# Minibinder variants against a SpoOB alpha-helical domain protein

The target is a SpoOB alpha-helical domain-containing protein from Bacillaceae.

Target sequence: MEPKQISINEVLRHTMHDFLNNLHLIQMNIDMGRHEEAKNLIRTYSQKCTQFFDVNNIGLYNTNEWIQTFSMAYNKVSLEVQTTLLKRGAERYDSPLQEYLKRFIDTMYPLLKGYQEQILSVHLYSHDVLEVQVELVGEWTSYTWIDESFTDLFRVEKEMNTESRIKFKLIATERLE

Starting binder sequence: MIEKLEELKEVLEEEDQEGADEIQEIIDQAESILESVKDEDLREELEEYFPFFYQVLVENVLPWAEKYAKQ

Structure prediction before any mutation:
């Protein structure tokens, strides 16, 4: 199954629809007297906004757009993103990172077994170097590692490749300024 | 936030009426929530969240709106 193409206008509408849904849930919990649940929802939504800012503050604008449109393009895979921002300035890694992640998931998507949820976890760790931990958990037919020569700005550390878990790390070859 | 959303709505009315209508729904829902809130801690959480979302729209999602308006 091929992922769907997403226009920029669809991203704006999707973002606004999600916000409205979030507001509906907050209102519903307030109306039901579930004040602690409403607070937890708001904190969760605020954390997602902070993550959005952190990814851009690292300098990963194209990657962030890809993250935000992921569920629209890859509806059989859930994306979880964690960001640890200690240092900025990773702009030159943005397009290569987005291209690598897209190629990875485009390679995996047709291999996925459709009766099981697939979870893609991405940890953007921006310190003296940009490190990106990637893990896919689910079930698929065998996967062959994609071509590392796609970019020379990252070193790839292959950690695990089974039929239910793939794990690797992308490590930027130069220090952040 | 609500005042800024009204400004964004006016910009979108020139290019994307459906998007402008969605912003109006957001404004209406945000006002309803603020009228319903009696808990001070909950109000503080909302007052942090609403500006965050608006800033996400302005800094990240709406660069296309500027490009779209020029096309």

Every structure and effect reported here rests on computed prediction rather than measurement.

## Step 1: V56W

Predicted affinity decreases sharply after V56W, with the starting design as the baseline. In binder helix 3, V56 rests against target C49, F52 and F53. With tryptophan there, the binder cannot be placed reliably, perhaps because the ring is too large for the space. V56 stays.

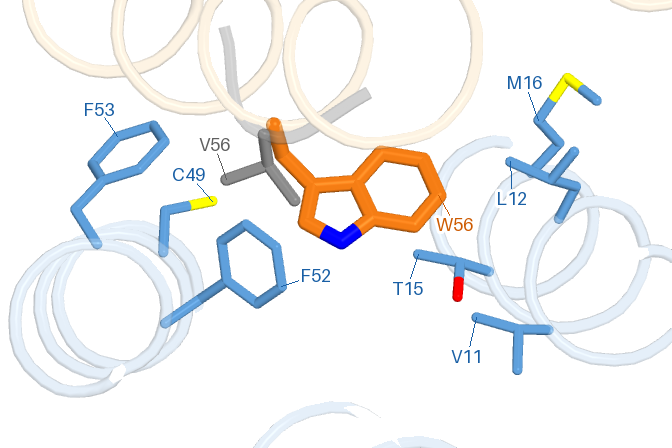
V56W, with the old side chain in gray, the new one in orange and target residues, including C49, F52 and F53, in blue. Dashes in these pictures mark polar contacts in a single prediction; the text counts only contacts that most of the models share.

## Step 2: Q29D

Q29D sends predicted affinity down and is dropped. Q29, in binder helix 2, lies against target L20, L23 and H24 and hydrogen-bonds to H24 and Q27. The variant has no dependable bound arrangement. Aspartate may be too short to cover the leucines while keeping its charge clear of them.

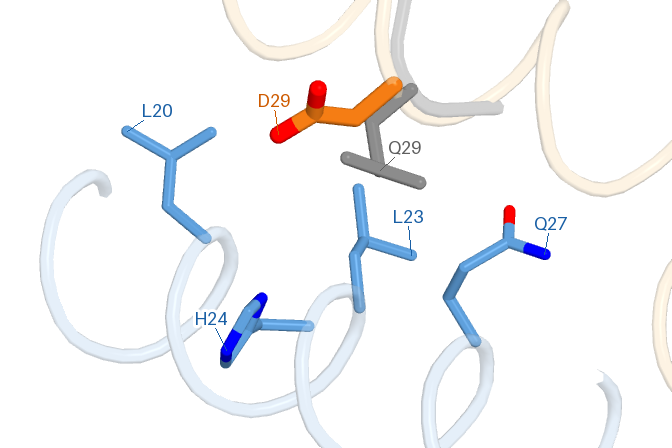
Q29D beside target L20, L23, H24 and Q27.

## Step 3: Q29E

Against the baseline, Q29E is predicted to leave binding about unchanged. Glutamate keeps the packing on target L20, L23 and H24 but loses the hydrogen bonds, and binder Y49 leaves target C49. Set beside Q29D, this suggests that side-chain length matters more here than hydrogen bonding. Q29 stays.

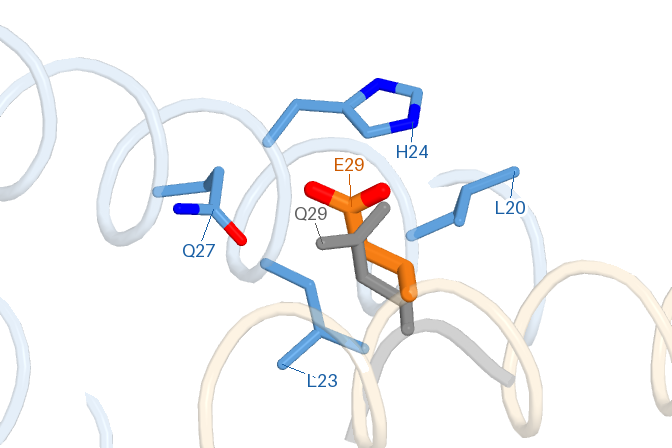
Q29E beside target L20, L23, H24 and Q27.

## Step 4: F53A

The F53A variant is expected to bind more strongly and becomes the baseline. Binder F53, in helix 3, contacts target T15 and F19, while alanine reaches only F19. Binder L57 now meets target T15, so removing the ring may let neighboring side chains settle closer. The gain comes although binder L42 leaves target I42, and binder Y49 and N60 lose their respective hydrogen bonds to target N22 and N56.

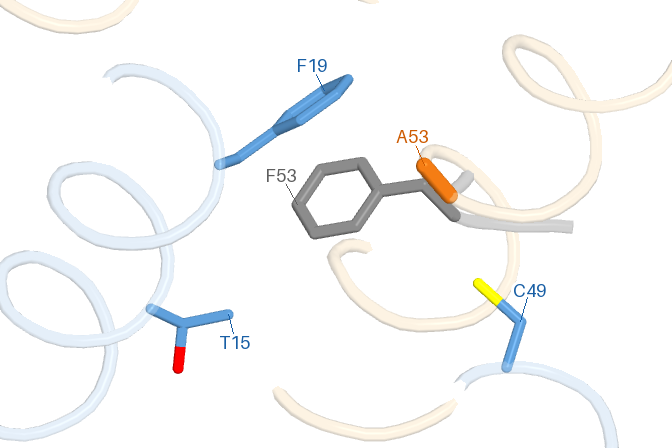
F53A near target T15, F19 and C49.

## Step 5: I33T

Modelled affinity decreases following I33T, so I33 stays. This helix 2 isoleucine nestles against target L23, I26 and Q27, with a backbone hydrogen bond to Q27. Threonine bonds to Q27 but gives up the packing, and binder Q29 and S32 lose their own bonds to that residue. A smaller, polar side chain probably covers this largely hydrophobic patch less well.

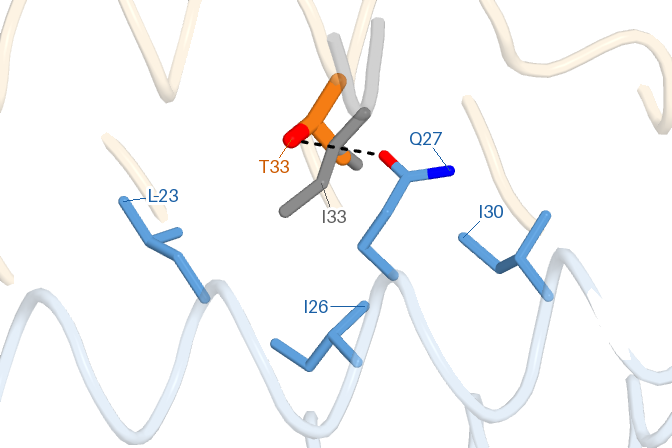
I33T among target L23, I26, Q27 and I30.

## Step 6: Y49N

Y49N takes predicted affinity far down and is discarded. From binder helix 3, Y49 spans target F19, I26, I42, Y45 and C49. No reliable complex emerges with asparagine, which presumably lacks the size and nonpolar surface to replace the ring.

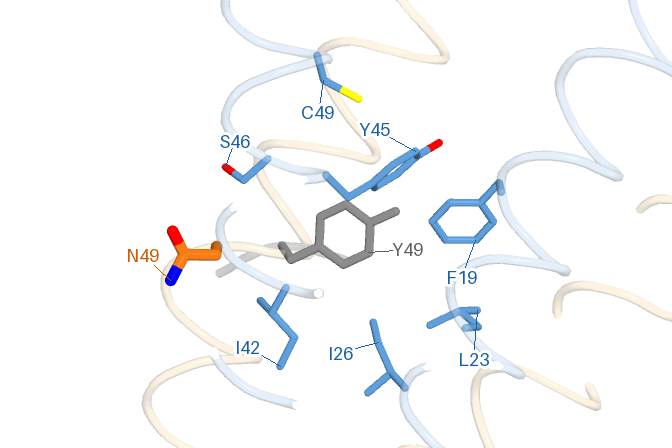
Y49N among target residues including F19, I26, I42, Y45 and C49.

## Step 7: N60M

N60M is predicted to leave the binder roughly level with the baseline. N60, in binder helix 3, touches target F52, and the longer methionine also reaches target Q68. The added contact brings no evident benefit, and N60 stays.

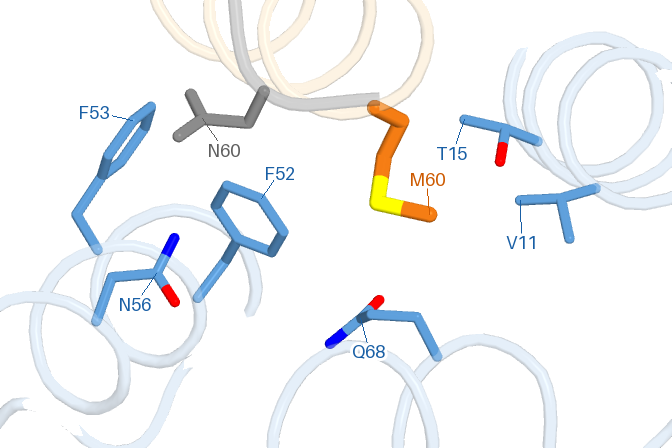
N60M near target residues including F52, N56 and Q68.

## Step 8: G19P

The G19P variant is expected to bind about as strongly as the baseline and is not kept. G19, in binder helix 2, only grazes target M16, whereas proline sits against target L12 and M16. Binder E59 gains contact with target F53, but the salt bridges from binder D16 to target R13 and from binder K67 to target E65 disappear. The gains and losses may cancel.

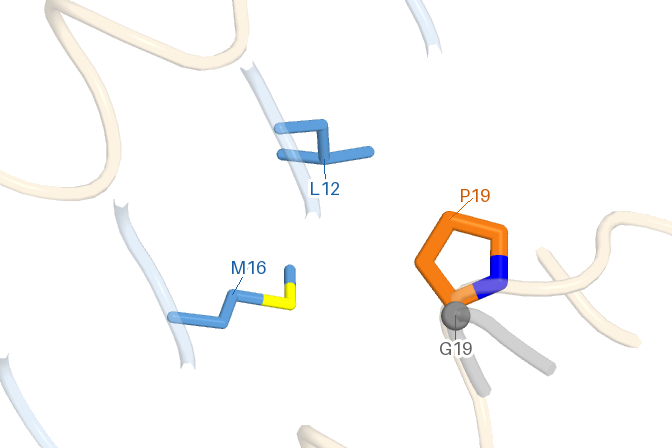
G19P beside target L12 and M16.

## Step 9: L12D

Computed affinity decreases with L12D, and the change is dropped. Binder L12, in helix 1, only brushes target L12, and aspartate makes no lasting contact. The contacts do not explain the loss, though a charge here might disturb the binder's own fold.

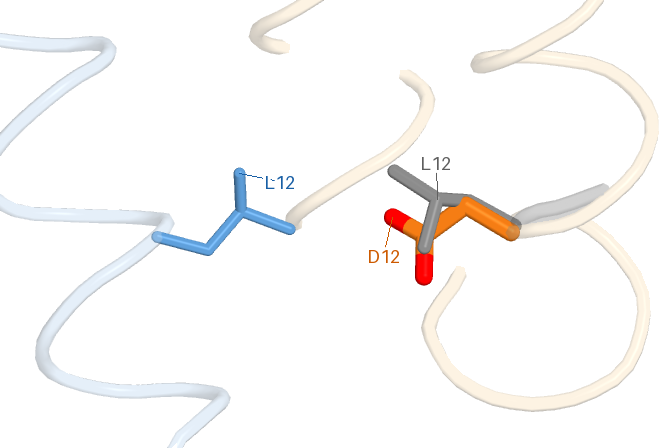
Binder change L12D next to target L12.

## Step 10: E45V

Predicted affinity is essentially flat for E45V. E45, in binder helix 3, lies against target I42 and R43 and forms a salt bridge with R43. Valine contacts target K39 and I42 instead, suggesting that packing can stand in for the charge pair. E45 stays.

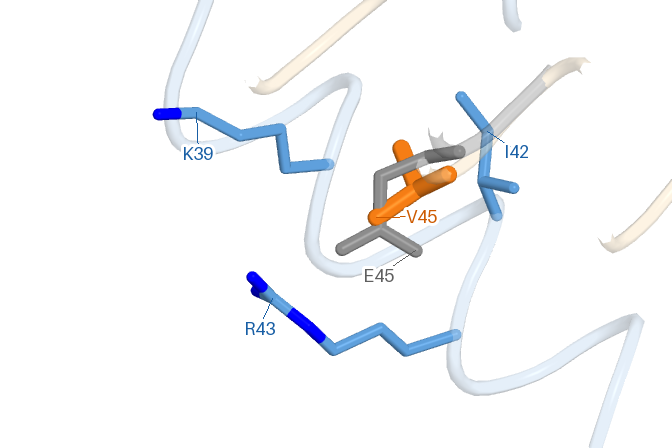
E45V near target K39, I42 and R43.

## Step 11: L57E

Against the baseline, L57E is predicted to make little difference. L57, in binder helix 3, contacts target L12, T15 and M16. Glutamate instead makes a backbone hydrogen bond with target T15 and rests on target F19. New contacts from binder L62 to target L12 and from binder Y68 to target I6 may help offset the lost leucine packing. The change is not kept.

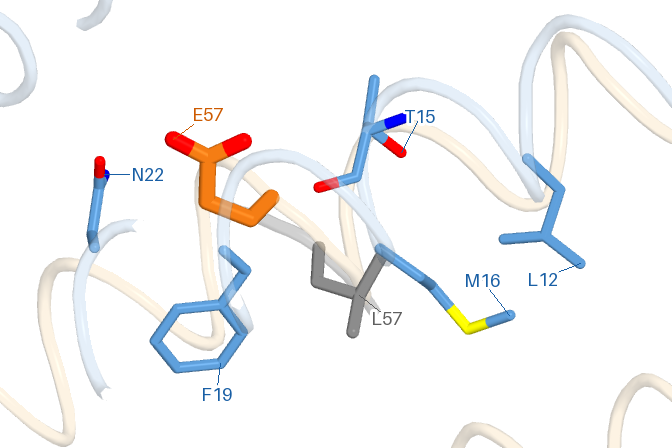
L57E among target L12, T15, M16, F19 and N22.

## Step 12: L12V/K67E

The L12V/K67E variant is expected to bind about as well as the baseline, and neither change is kept. K67, in binder helix 3, gives up its salt bridge with target E65, and neither new residue holds a target contact. The bridge appears dispensable. Valine may preserve a hydrophobic character at binder position 12 that aspartate removes, but it is not tested alone.

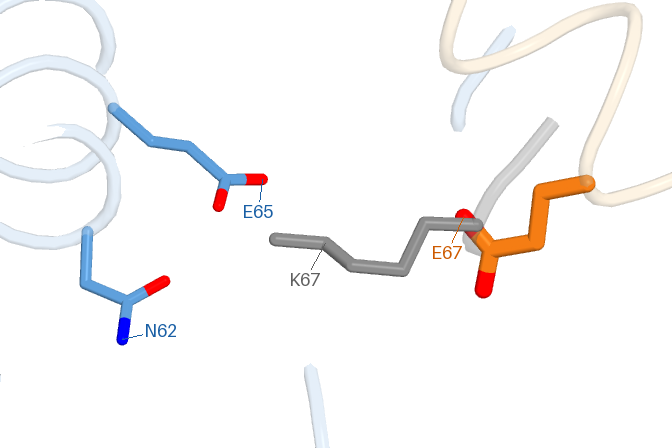
K67E near target N62 and E65.

## Step 13: L42D/V56I

Predicted affinity decreases steeply following L42D/V56I, and both are discarded. In binder helix 3, L42 fits against target I30, A38 and K39, and V56 against target C49, F52 and F53. The variant has no trustworthy placement on the target. Aspartate may bury a charge, isoleucine may crowd a tight site, or both; this step cannot separate them.

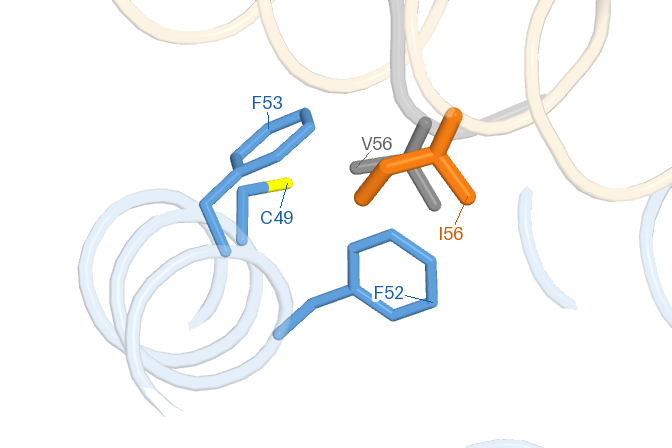
V56I beside target C49, F52 and F53.

## Step 14: G19F/Y54I

G19F/Y54I takes predicted affinity far up, and both changes enter the baseline. Where glycine only skims target M16, binder F19 covers target N9, L12, R13 and M16. In helix 3, binder Y54 has no persistent target contact, and I54 just reaches target F19. Binder Y49, L57 and W64 also gain contacts with target S46, F19 and L12, respectively, while binder E45 loses packing. Filling the space beside the glycine is a plausible cause, but neither change is isolated.

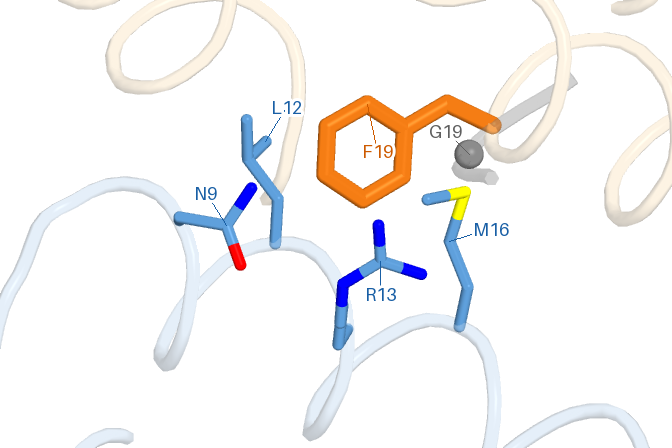
G19F among target N9, L12, R13 and M16.

## Step 15: L57F

Against the baseline, L57F is predicted to give a better binder, and it is carried forward. In this background, binder L57 contacts only target F19. Phenylalanine spans target T15, M16 and F19, and binder I54 settles onto target F19 too. Since glutamate is tolerated in step 11, the gain probably reflects the ring's broad coverage more than a strict need for hydrophobicity.

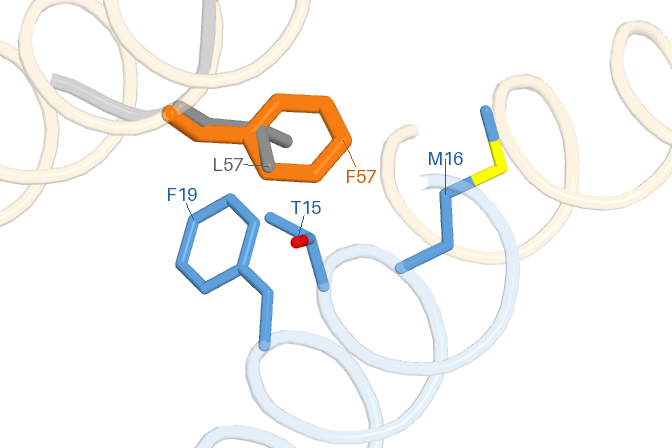
L57F beside target T15, M16 and F19.

## Step 16: D39A

The D39A variant is expected to bind about as strongly as the baseline. D39, in a binder loop, forms a salt bridge with target K39, while alanine merely grazes target H35. Binder L42 loses contact with K39, but binder D41 takes over the salt bridge, which may compensate. D39 stays.

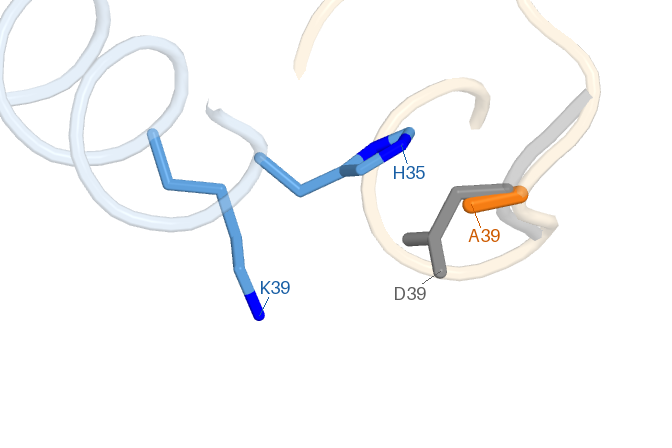
D39A near target H35 and K39.

## Step 17: F19M

Modelled affinity is broadly maintained following F19M. At binder position 19, methionine contacts target N9, L12, R13 and M16, just as phenylalanine does. A large nonpolar side chain seems sufficient, with or without a ring. Binder F19 stays.

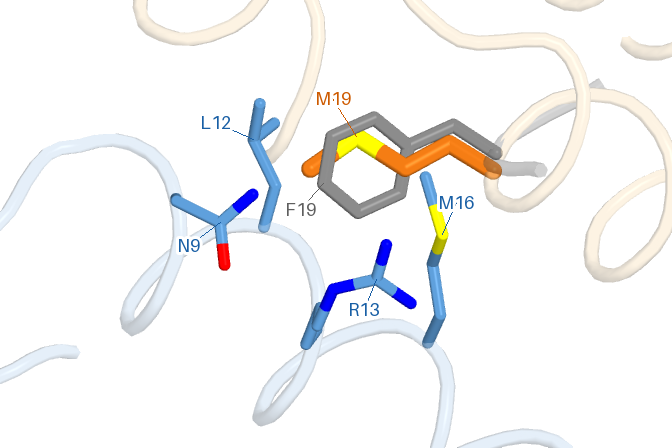
F19M among target N9, L12, R13 and M16.

## G19F/F53A/Y54I/L57F

The best design overall carries G19F/F53A/Y54I/L57F. It is predicted to bind far more strongly than the start, and its interface is modelled with confidence.

Final binder sequence: MIEKLEELKEVLEEEDQEFADEIQEIIDQAESILESVKDEDLREELEEYFPFAIQVFVENVLPWAEKYAKQ

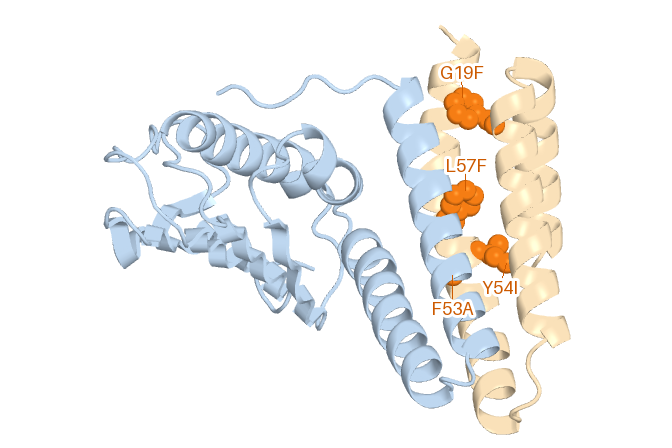
The whole final complex, with the target in pale blue, the binder in pale orange and side chains that differ from the start as orange spheres.

## What this target wants from a binder

The predictions favor broad nonpolar coverage from binder helices 2 and 3. In helix 2, that means phenylalanine or methionine at position 19 against target L12 and M16, glutamine or glutamate at 29 across target L20, L23 and H24, and isoleucine at 33 against target L23 and I26.

In helix 3, they favor tyrosine at 49 against target I42 and Y45, and compact valine at 56 against target C49, F52 and F53. Around target F19, the preferred combination is a small alanine at 53 and a broad phenylalanine at 57. Binder L42 and I54 belong to the best design, though their separate contributions are unresolved. The salt bridges from binder positions 39, 45 and 67 each appear replaceable.

The predictions argue against great bulk at binder position 56, the original ring at 53, smaller polar side chains at 33 and 49, and aspartate at 12 or 29. They also strongly disfavor L42D and V56I together.